The target is acylphosphatase from Desulfovibrionaceae.

Target sequence: MTKSFHCVVTGKVKGGNFQSWVMDTATNMGLTGWVRYLSDDKAEILLQGEMAQAMRFKRKMRDEAPLPEVQDIEHEIIEHDKSYDGFEMRG

Starting nanobody sequence, numbered sequentially along the chain: QLQLVESGGGLVQPGGSLRLSCEASGSTFPPHLMAWYRQAPGKQRELVAWISKGGIPGYADSVKGRFTISRDNAKNTVYLQMNSLRPEDTAIYYCAAQRSSYSIDFDHWGKGTPVTVSS

The two are predicted to dock like this:
Amino acid sequence: MTKSFHCVVTGKVKGGNFQSWVMDTATNMGLTGWVRYLSDDKAEILLQGEMAQAMRFKRKMRDEAPLPEVQDIEHEIIEHDKSYDGFEMRG
Amino acid sequence: QLQLVESGGGLVQPGGSLRLSCEASGSTFPPHLMAWYRQAPGKQRELVAWISKGGIPGYADSVKGRFTISRDNAKNTVYLQMNSLRPEDTAIYYCAAQRSSYSIDFDHWGKGTPVTVSS
Repeated sequence: MTKSFHCVVTGKVKGGNFQSWVMDTATNMGLTGWVRYLSDDKAEILLQGEMAQAMRFKRKMRDEAPLPEVQDIEHEIIEHDKSYDGFEMRG
Repeated sequence: QLQLVESGGGLVQPGGSLRLSCEASGSTFPPHLMAWYRQAPGKQRELVAWISKGGIPGYADSVKGRFTISRDNAKNTVYLQMNSLRPEDTAIYYCAAQRSSYSIDFDHWGKGTPVTVSS
């Protein structure tokens, strides 16, 4: 079990650069995991790494993500049964 | 309004123990994430330990094995058991909380409780 920072982003999340921005930003902060779309209005992000960095990532996403509108960013800390050694975009 | 009150700080010799408490009041449900930070004179405030609403704890490397965070949601209280204290643990210890899963940062802070580890 690996402690993971689980985020759900609600808003106008589909667009050209969002998932690549997430991957680049998370990677530059030493975080691993993945990002995927749940729907036109929701994206899901799983982060593994230092808790302080995961919290900074959430703040950075609110302030800098290339999205026309972010309504909400919700997070939960979970025990996840898989550990990731990189960050991937899952579409 | 959510308010956080720390207690349990004091003067202790190296190798000693202290138990800090932080009581959260003014909310009908427990905060989403609670944490302890500390700040020594002349240093930046640093995260020491955290615990989720579900009880998942985490620790800074500098305190692993010596400090234990725990949470009693019925009392809206978080605890930090500090064992094997060292002079470098000397700091003001602050309780912090995220009110909800939508919080961006820790949005509620206590006034702090001082801890001094000295002979």

Every structure and binding outcome described here is computed, not measured.

With the starting nanobody as the template, what does the CDR1 edit L33N do?

Prediction: This mutant is predicted to impair binding severely. The binder's Leu33 rests against target Ile77, whereas with Asn33 the nanobody cannot be placed reliably on the target. A polar amide is probably a poor partner for that hydrocarbon side chain.

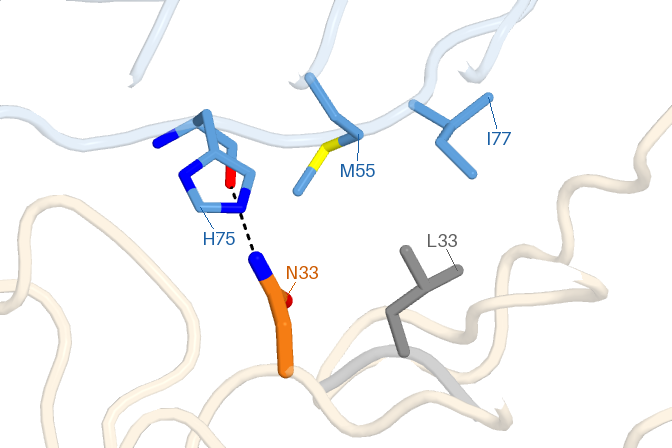
The L33N edit near target Met55, His75 and Ile77, with the old side chain in gray, the new one in orange and target residues in blue. Each close-up shows one of several predicted models, with close polar atoms joined by dashes; the text counts only contacts that most of the models share.

How does L33Y, at the same position, compare with the template?

Prediction: It too is predicted to impair binding greatly, and no dependable complex emerges. Tyrosine offers plenty of nonpolar surface, but its ring may be too bulky for the space leucine occupies beside target Ile77. The template keeps Leu33.

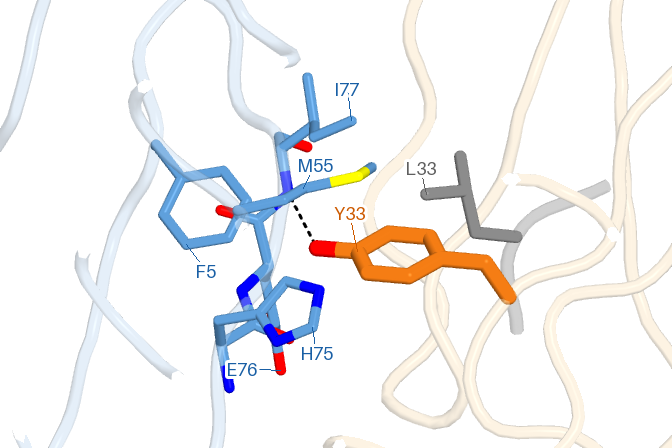
The L33Y edit, with target Phe5, Met55, His75, Glu76 and Ile77.

What follows from S101P in CDR3?

Prediction: Binding is predicted to stay about the same. The binder's Ser101 makes backbone hydrogen bonds to target Lys58 and His75, and its side chain bonds to target Glu74. Proline gives up the side-chain bond but still touches Glu74 and retains the backbone links, suggesting that the hydroxyl is dispensable. Ser101 stays.

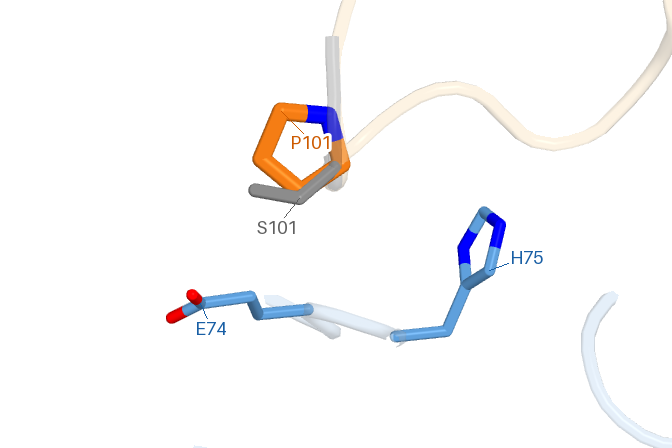
The S101P edit beside target Glu74 and His75.

What is the effect of Q98M, also in CDR3?

Prediction: The edit is predicted to improve binding. The binder's Gln98 hydrogen-bonds to target His75, while Met98 lies against Met55 on a target helix. Elsewhere, binder His32 gains a hydrogen bond to His75, a backbone bond to target Lys58 passes from binder Ser101 to Ile104, and Ser101 loses its packing against target Glu74. A flexible, nonpolar side chain seems to suit the Met55 surface. This mutant becomes the template.

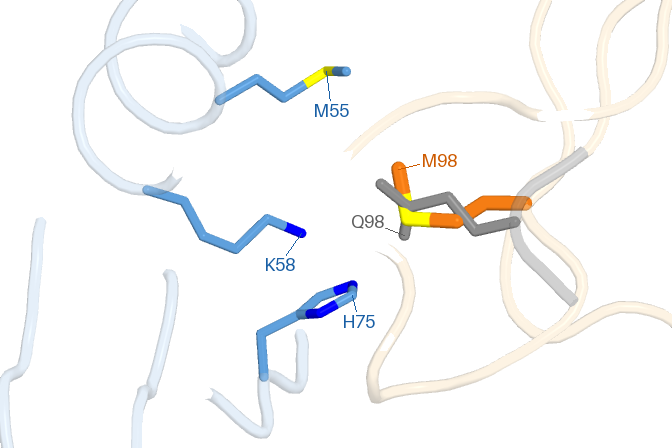
The Q98M edit, with target Met55, Lys58 and His75.

How does the CDR3 mutant Y102R fare?

Prediction: Predicted binding is essentially unchanged. The binder's Tyr102 lies across Asp72 and Glu74 on a target strand and hydrogen-bonds to Glu74. Arginine covers the same two residues and forms salt bridges with both. The cost of drawing charged groups out of water may cancel their attraction. The template retains Tyr102.

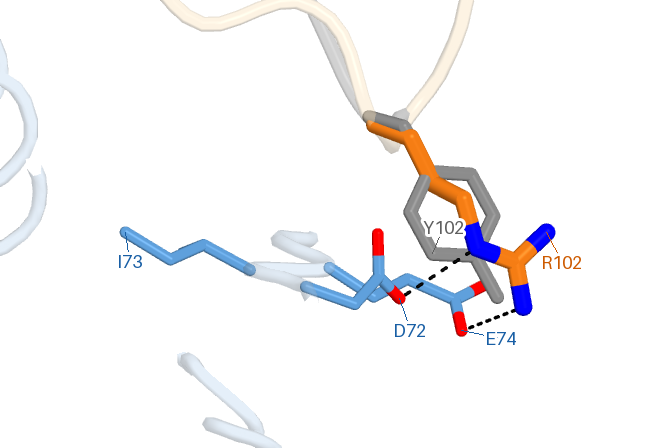
The Y102R edit alongside target Asp72, Ile73 and Glu74.

In CDR2, what happens with I56K?

Prediction: Lysine here is predicted to impair binding sharply. The binder's Ile56 nestles among target Lys3, Ile77, Ile78 and Glu79, and the mutant has no well-defined binding position. Likely causes are the loss of compact hydrophobic packing and a new positive charge near Lys3. Ile56 is kept.

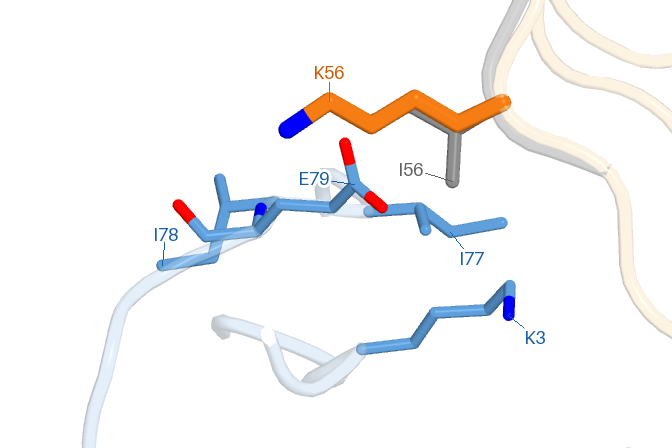
The I56K mutant laid onto the template's pose, with target Lys3, Ile77, Ile78 and Glu79.

Back in CDR3, what does M98D do?

Prediction: It is predicted to impair binding by a wide margin. The binder's Met98 touches target Met55, but Asp98 yields no trustworthy arrangement of the two proteins. A short, charged side chain presumably cannot replace that nonpolar contact and is costly to bury.

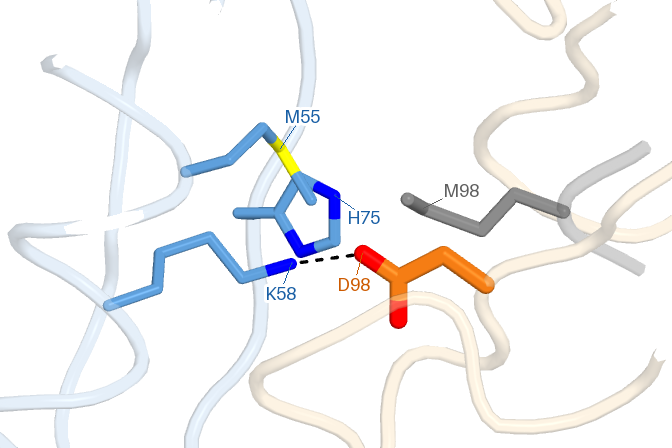
The M98D edit near target Met55, Lys58 and His75.

How does M98L compare with the template, which still carries Met98?

Prediction: This edit is predicted to impair binding. Leucine maintains the contact with target Met55 and adds one with His75, but binder Ile104 loses its backbone hydrogen bond to target Lys58. The branched side chain may fit less comfortably than methionine and nudge the loop, so being hydrophobic appears to be only part of the requirement. Met98 remains.

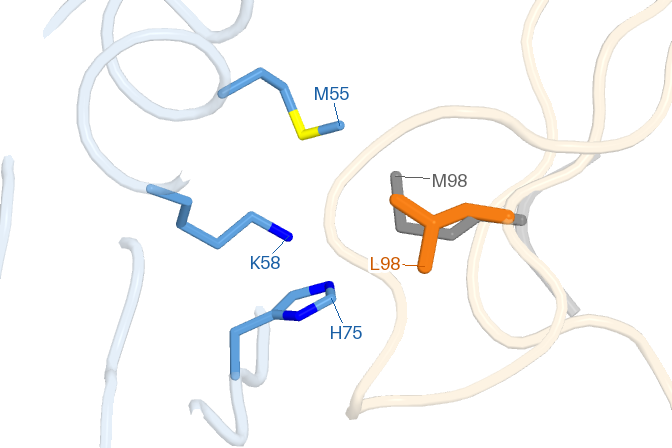
The M98L edit, with target Met55, Lys58 and His75.

What comes of S101Y in CDR3?

Prediction: The mutant is predicted to impair binding heavily. In the template, Ser101 pairs backbone to backbone with target His75; with tyrosine, the placement of the nanobody becomes uncertain. A large ring may keep the loop from approaching the target strand closely enough to pair. The edit is dropped.

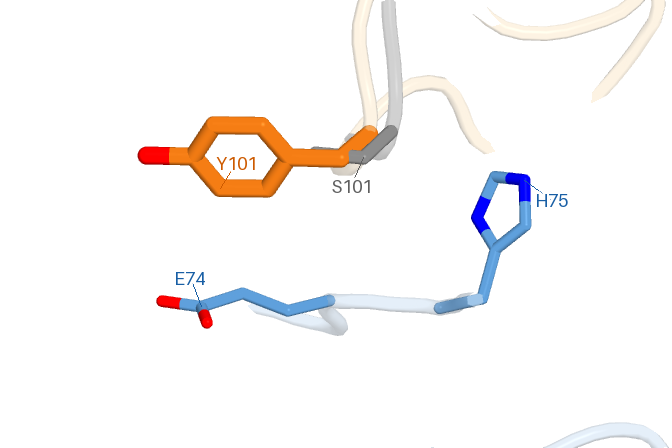
The S101Y edit beside target Glu74 and His75.

And what of S101T?

Prediction: Threonine is predicted to impair binding. It preserves serine's backbone pairing with target His75, and binder Trp50 gains contacts with target Lys3 and Ile77. However, two hydrogen bonds disappear: one from binder His32 to the His75 backbone, and one from the backbone of binder Ile104 to target Lys58. Branching close to the main chain may shift neighboring residues. The template keeps Ser101.

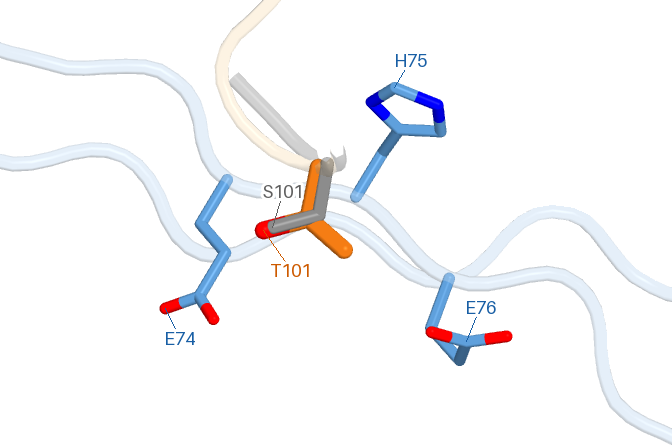
The S101T edit, with target Glu74, His75 and Glu76.

Further along CDR3, what is the effect of I104F?

Prediction: Phenylalanine is predicted to improve binding. The binder's Ile104 touches target Arg59 and Arg62, while Phe104 also packs against Lys58 and Ile73, and its backbone hydrogen bond moves from Lys58 to Arg59. The ring plausibly suits the long carbon stems and positive charges of these basic helix residues.

Elsewhere, binder Trp50 gains contacts with target Lys3 and Ile77, and binder Ser101 regains its backbone bond to Lys58. Binder His32 loses its bond to the target's His75 backbone, and binder Phe106 leaves target Met55. The template now carries Q98M and I104F.

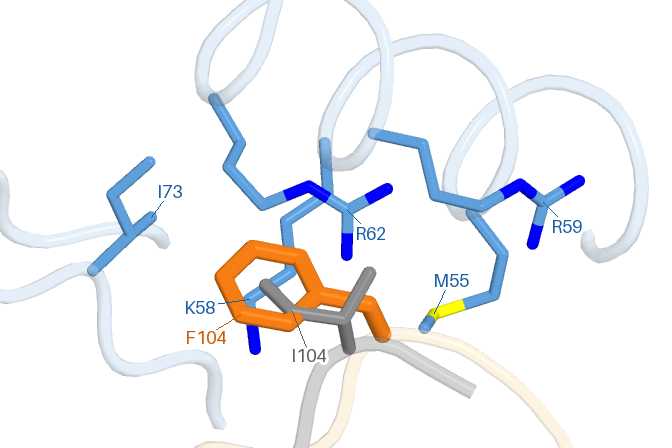
The I104F edit among target Met55, Lys58, Arg59, Arg62 and Ile73.

What does F104L do to this template?

Prediction: It is predicted to impair binding substantially. Of phenylalanine's target partners, leucine keeps only Arg62, and the backbone bond to Arg59 is gone. Binder Ser101 also loses its bond to target Lys58 and its packing against Glu74, although binder His32 recovers its bond to the target's His75 backbone. Leucine seems too small to span the patch from the helix to Ile73, and Phe104 stays.

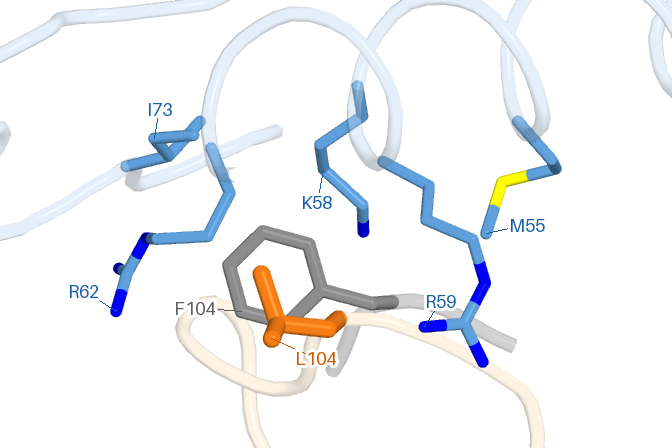
The F104L edit among target Met55, Lys58, Arg59, Arg62 and Ile73.

Returning to CDR1, how does L33V fare?

Prediction: The edit is predicted to improve binding. In this template Leu33 touches target Met51 and Ile77, whereas valine touches only Met51. A close approach between two negative residues, binder Asp61 and target Glu50, also disappears. The local contacts do not explain the gain, though a smaller hydrophobic side chain may let the proteins settle together with less repulsion. L33V joins the template.

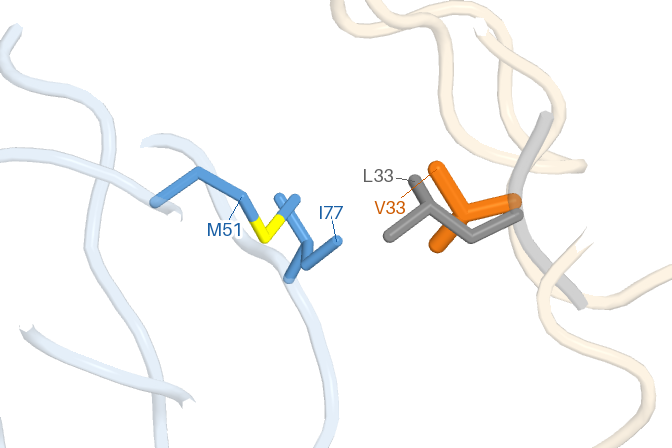
The L33V edit near target Met51 and Ile77.

What happens with F104P in CDR3?

Prediction: Proline is predicted to impair binding drastically. The binder's Phe104 engages target Lys58, Arg59, Arg62 and Ile73, and with Pro104 no convincing complex is found. Proline removes the broad aromatic surface and restricts the backbone, either of which could be responsible. The template is unchanged.

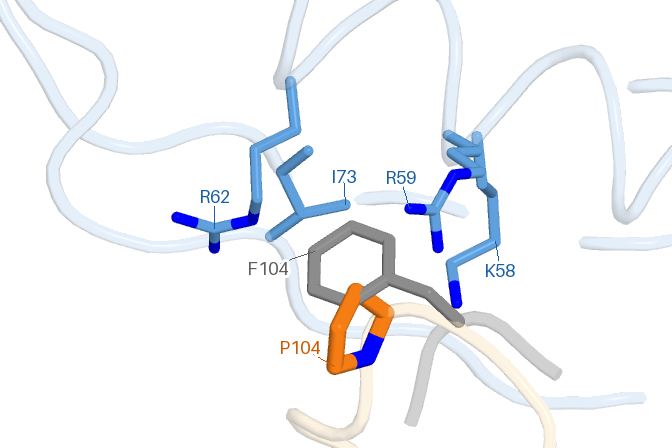
The F104P edit, with target Lys58, Arg59, Arg62 and Ile73.

How does the CDR2 edit P57R affect binding?

Prediction: It makes little difference to predicted binding. The binder's Pro57 only grazes target Lys3, while Arg57 forms a backbone hydrogen bond to it. That bond makes no use of the arginine side chain, which may be why the edit matters so little. Pro57 is retained.

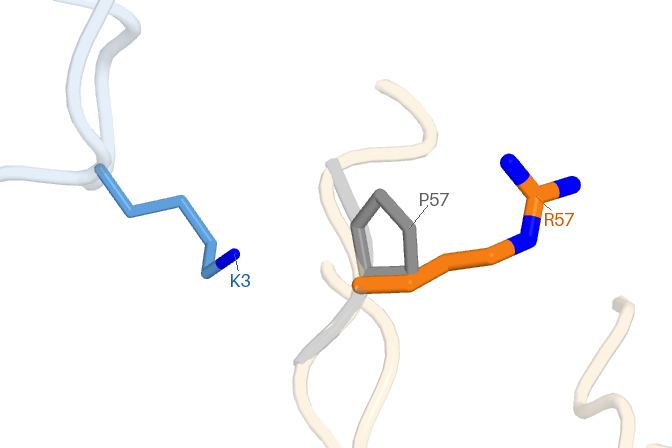
The P57R edit beside target Lys3.

What about G58E, at the neighboring position?

Prediction: This mutant is predicted to bind about as well as the template. The binder's Gly58 hardly reaches target Lys3, whereas glutamate lies against it and forms a salt bridge. Meanwhile, binder framework residue Leu47 loses contact with target Met51, so gain and loss may offset each other. Gly58 stays.

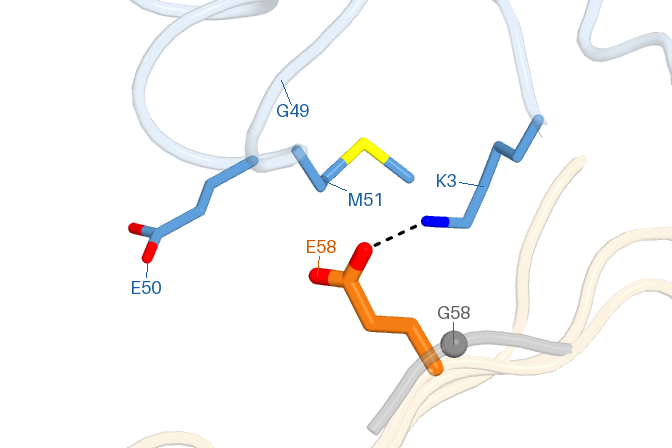
The G58E edit, with target Lys3, Gly49, Glu50 and Met51.

In CDR1, what does H32Y do?

Prediction: Tyrosine is predicted to impair binding severely. The binder's His32 hydrogen-bonds to target His75 and sits against both His75 and Glu76, while the mutant cannot be positioned with any certainty. The longer side chain probably cannot reproduce that close fit and bonding geometry. His32 is kept.

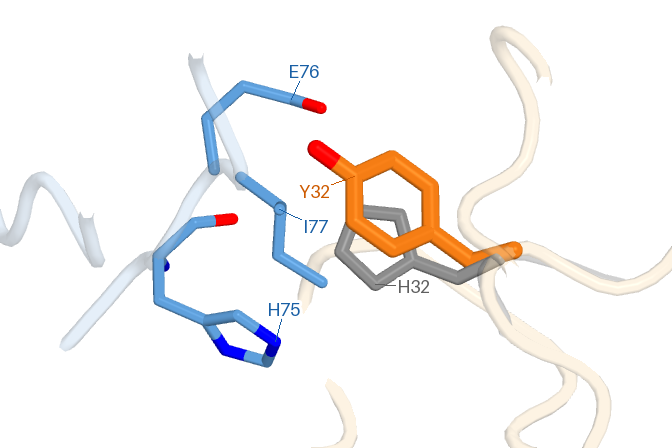
The H32Y mutant laid onto the template's pose, with target His75, Glu76 and Ile77.

The best design overall carries L33V, Q98M and I104F, which together are predicted to improve binding greatly over the starting nanobody.

Its sequence: QLQLVESGGGLVQPGGSLRLSCEASGSTFPPHVMAWYRQAPGKQRELVAWISKGGIPGYADSVKGRFTISRDNAKNTVYLQMNSLRPEDTAIYYCAAMRSSYSFDFDHWGKGTPVTVSS

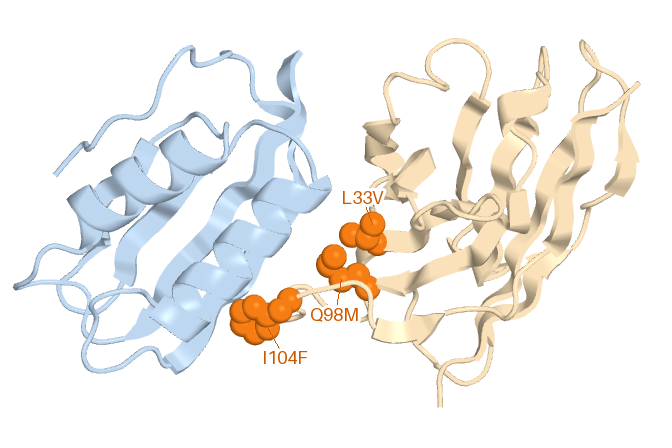
The whole final complex, with the target in pale blue, the binder in pale orange and the side chains that differ from the start as orange spheres.

Against this target, the predictions favor nonpolar side chains of well-matched size and shape. Binder position 104 does best with an aromatic ring spanning target Lys58, Arg59, Arg62 and Ile73. Position 98 prefers flexible methionine against target Met55, and position 33 prefers small, hydrophobic valine against target Met51. Binder Ile56 covers the strand surface around target Ile77, joined by binder Trp50, which is not varied here.

Along the target strand bearing His75, the predictions favor a close, hydrogen-bonded fit: histidine at binder position 32, and serine or proline at 101 to maintain the backbone pairing. Added salt bridges from binder positions 58 and 102 bring no clear predicted benefit. The binder residues to avoid are asparagine or tyrosine at 33, lysine at 56, aspartate or leucine at 98, tyrosine at 32, tyrosine or threonine at 101, and leucine or proline at 104.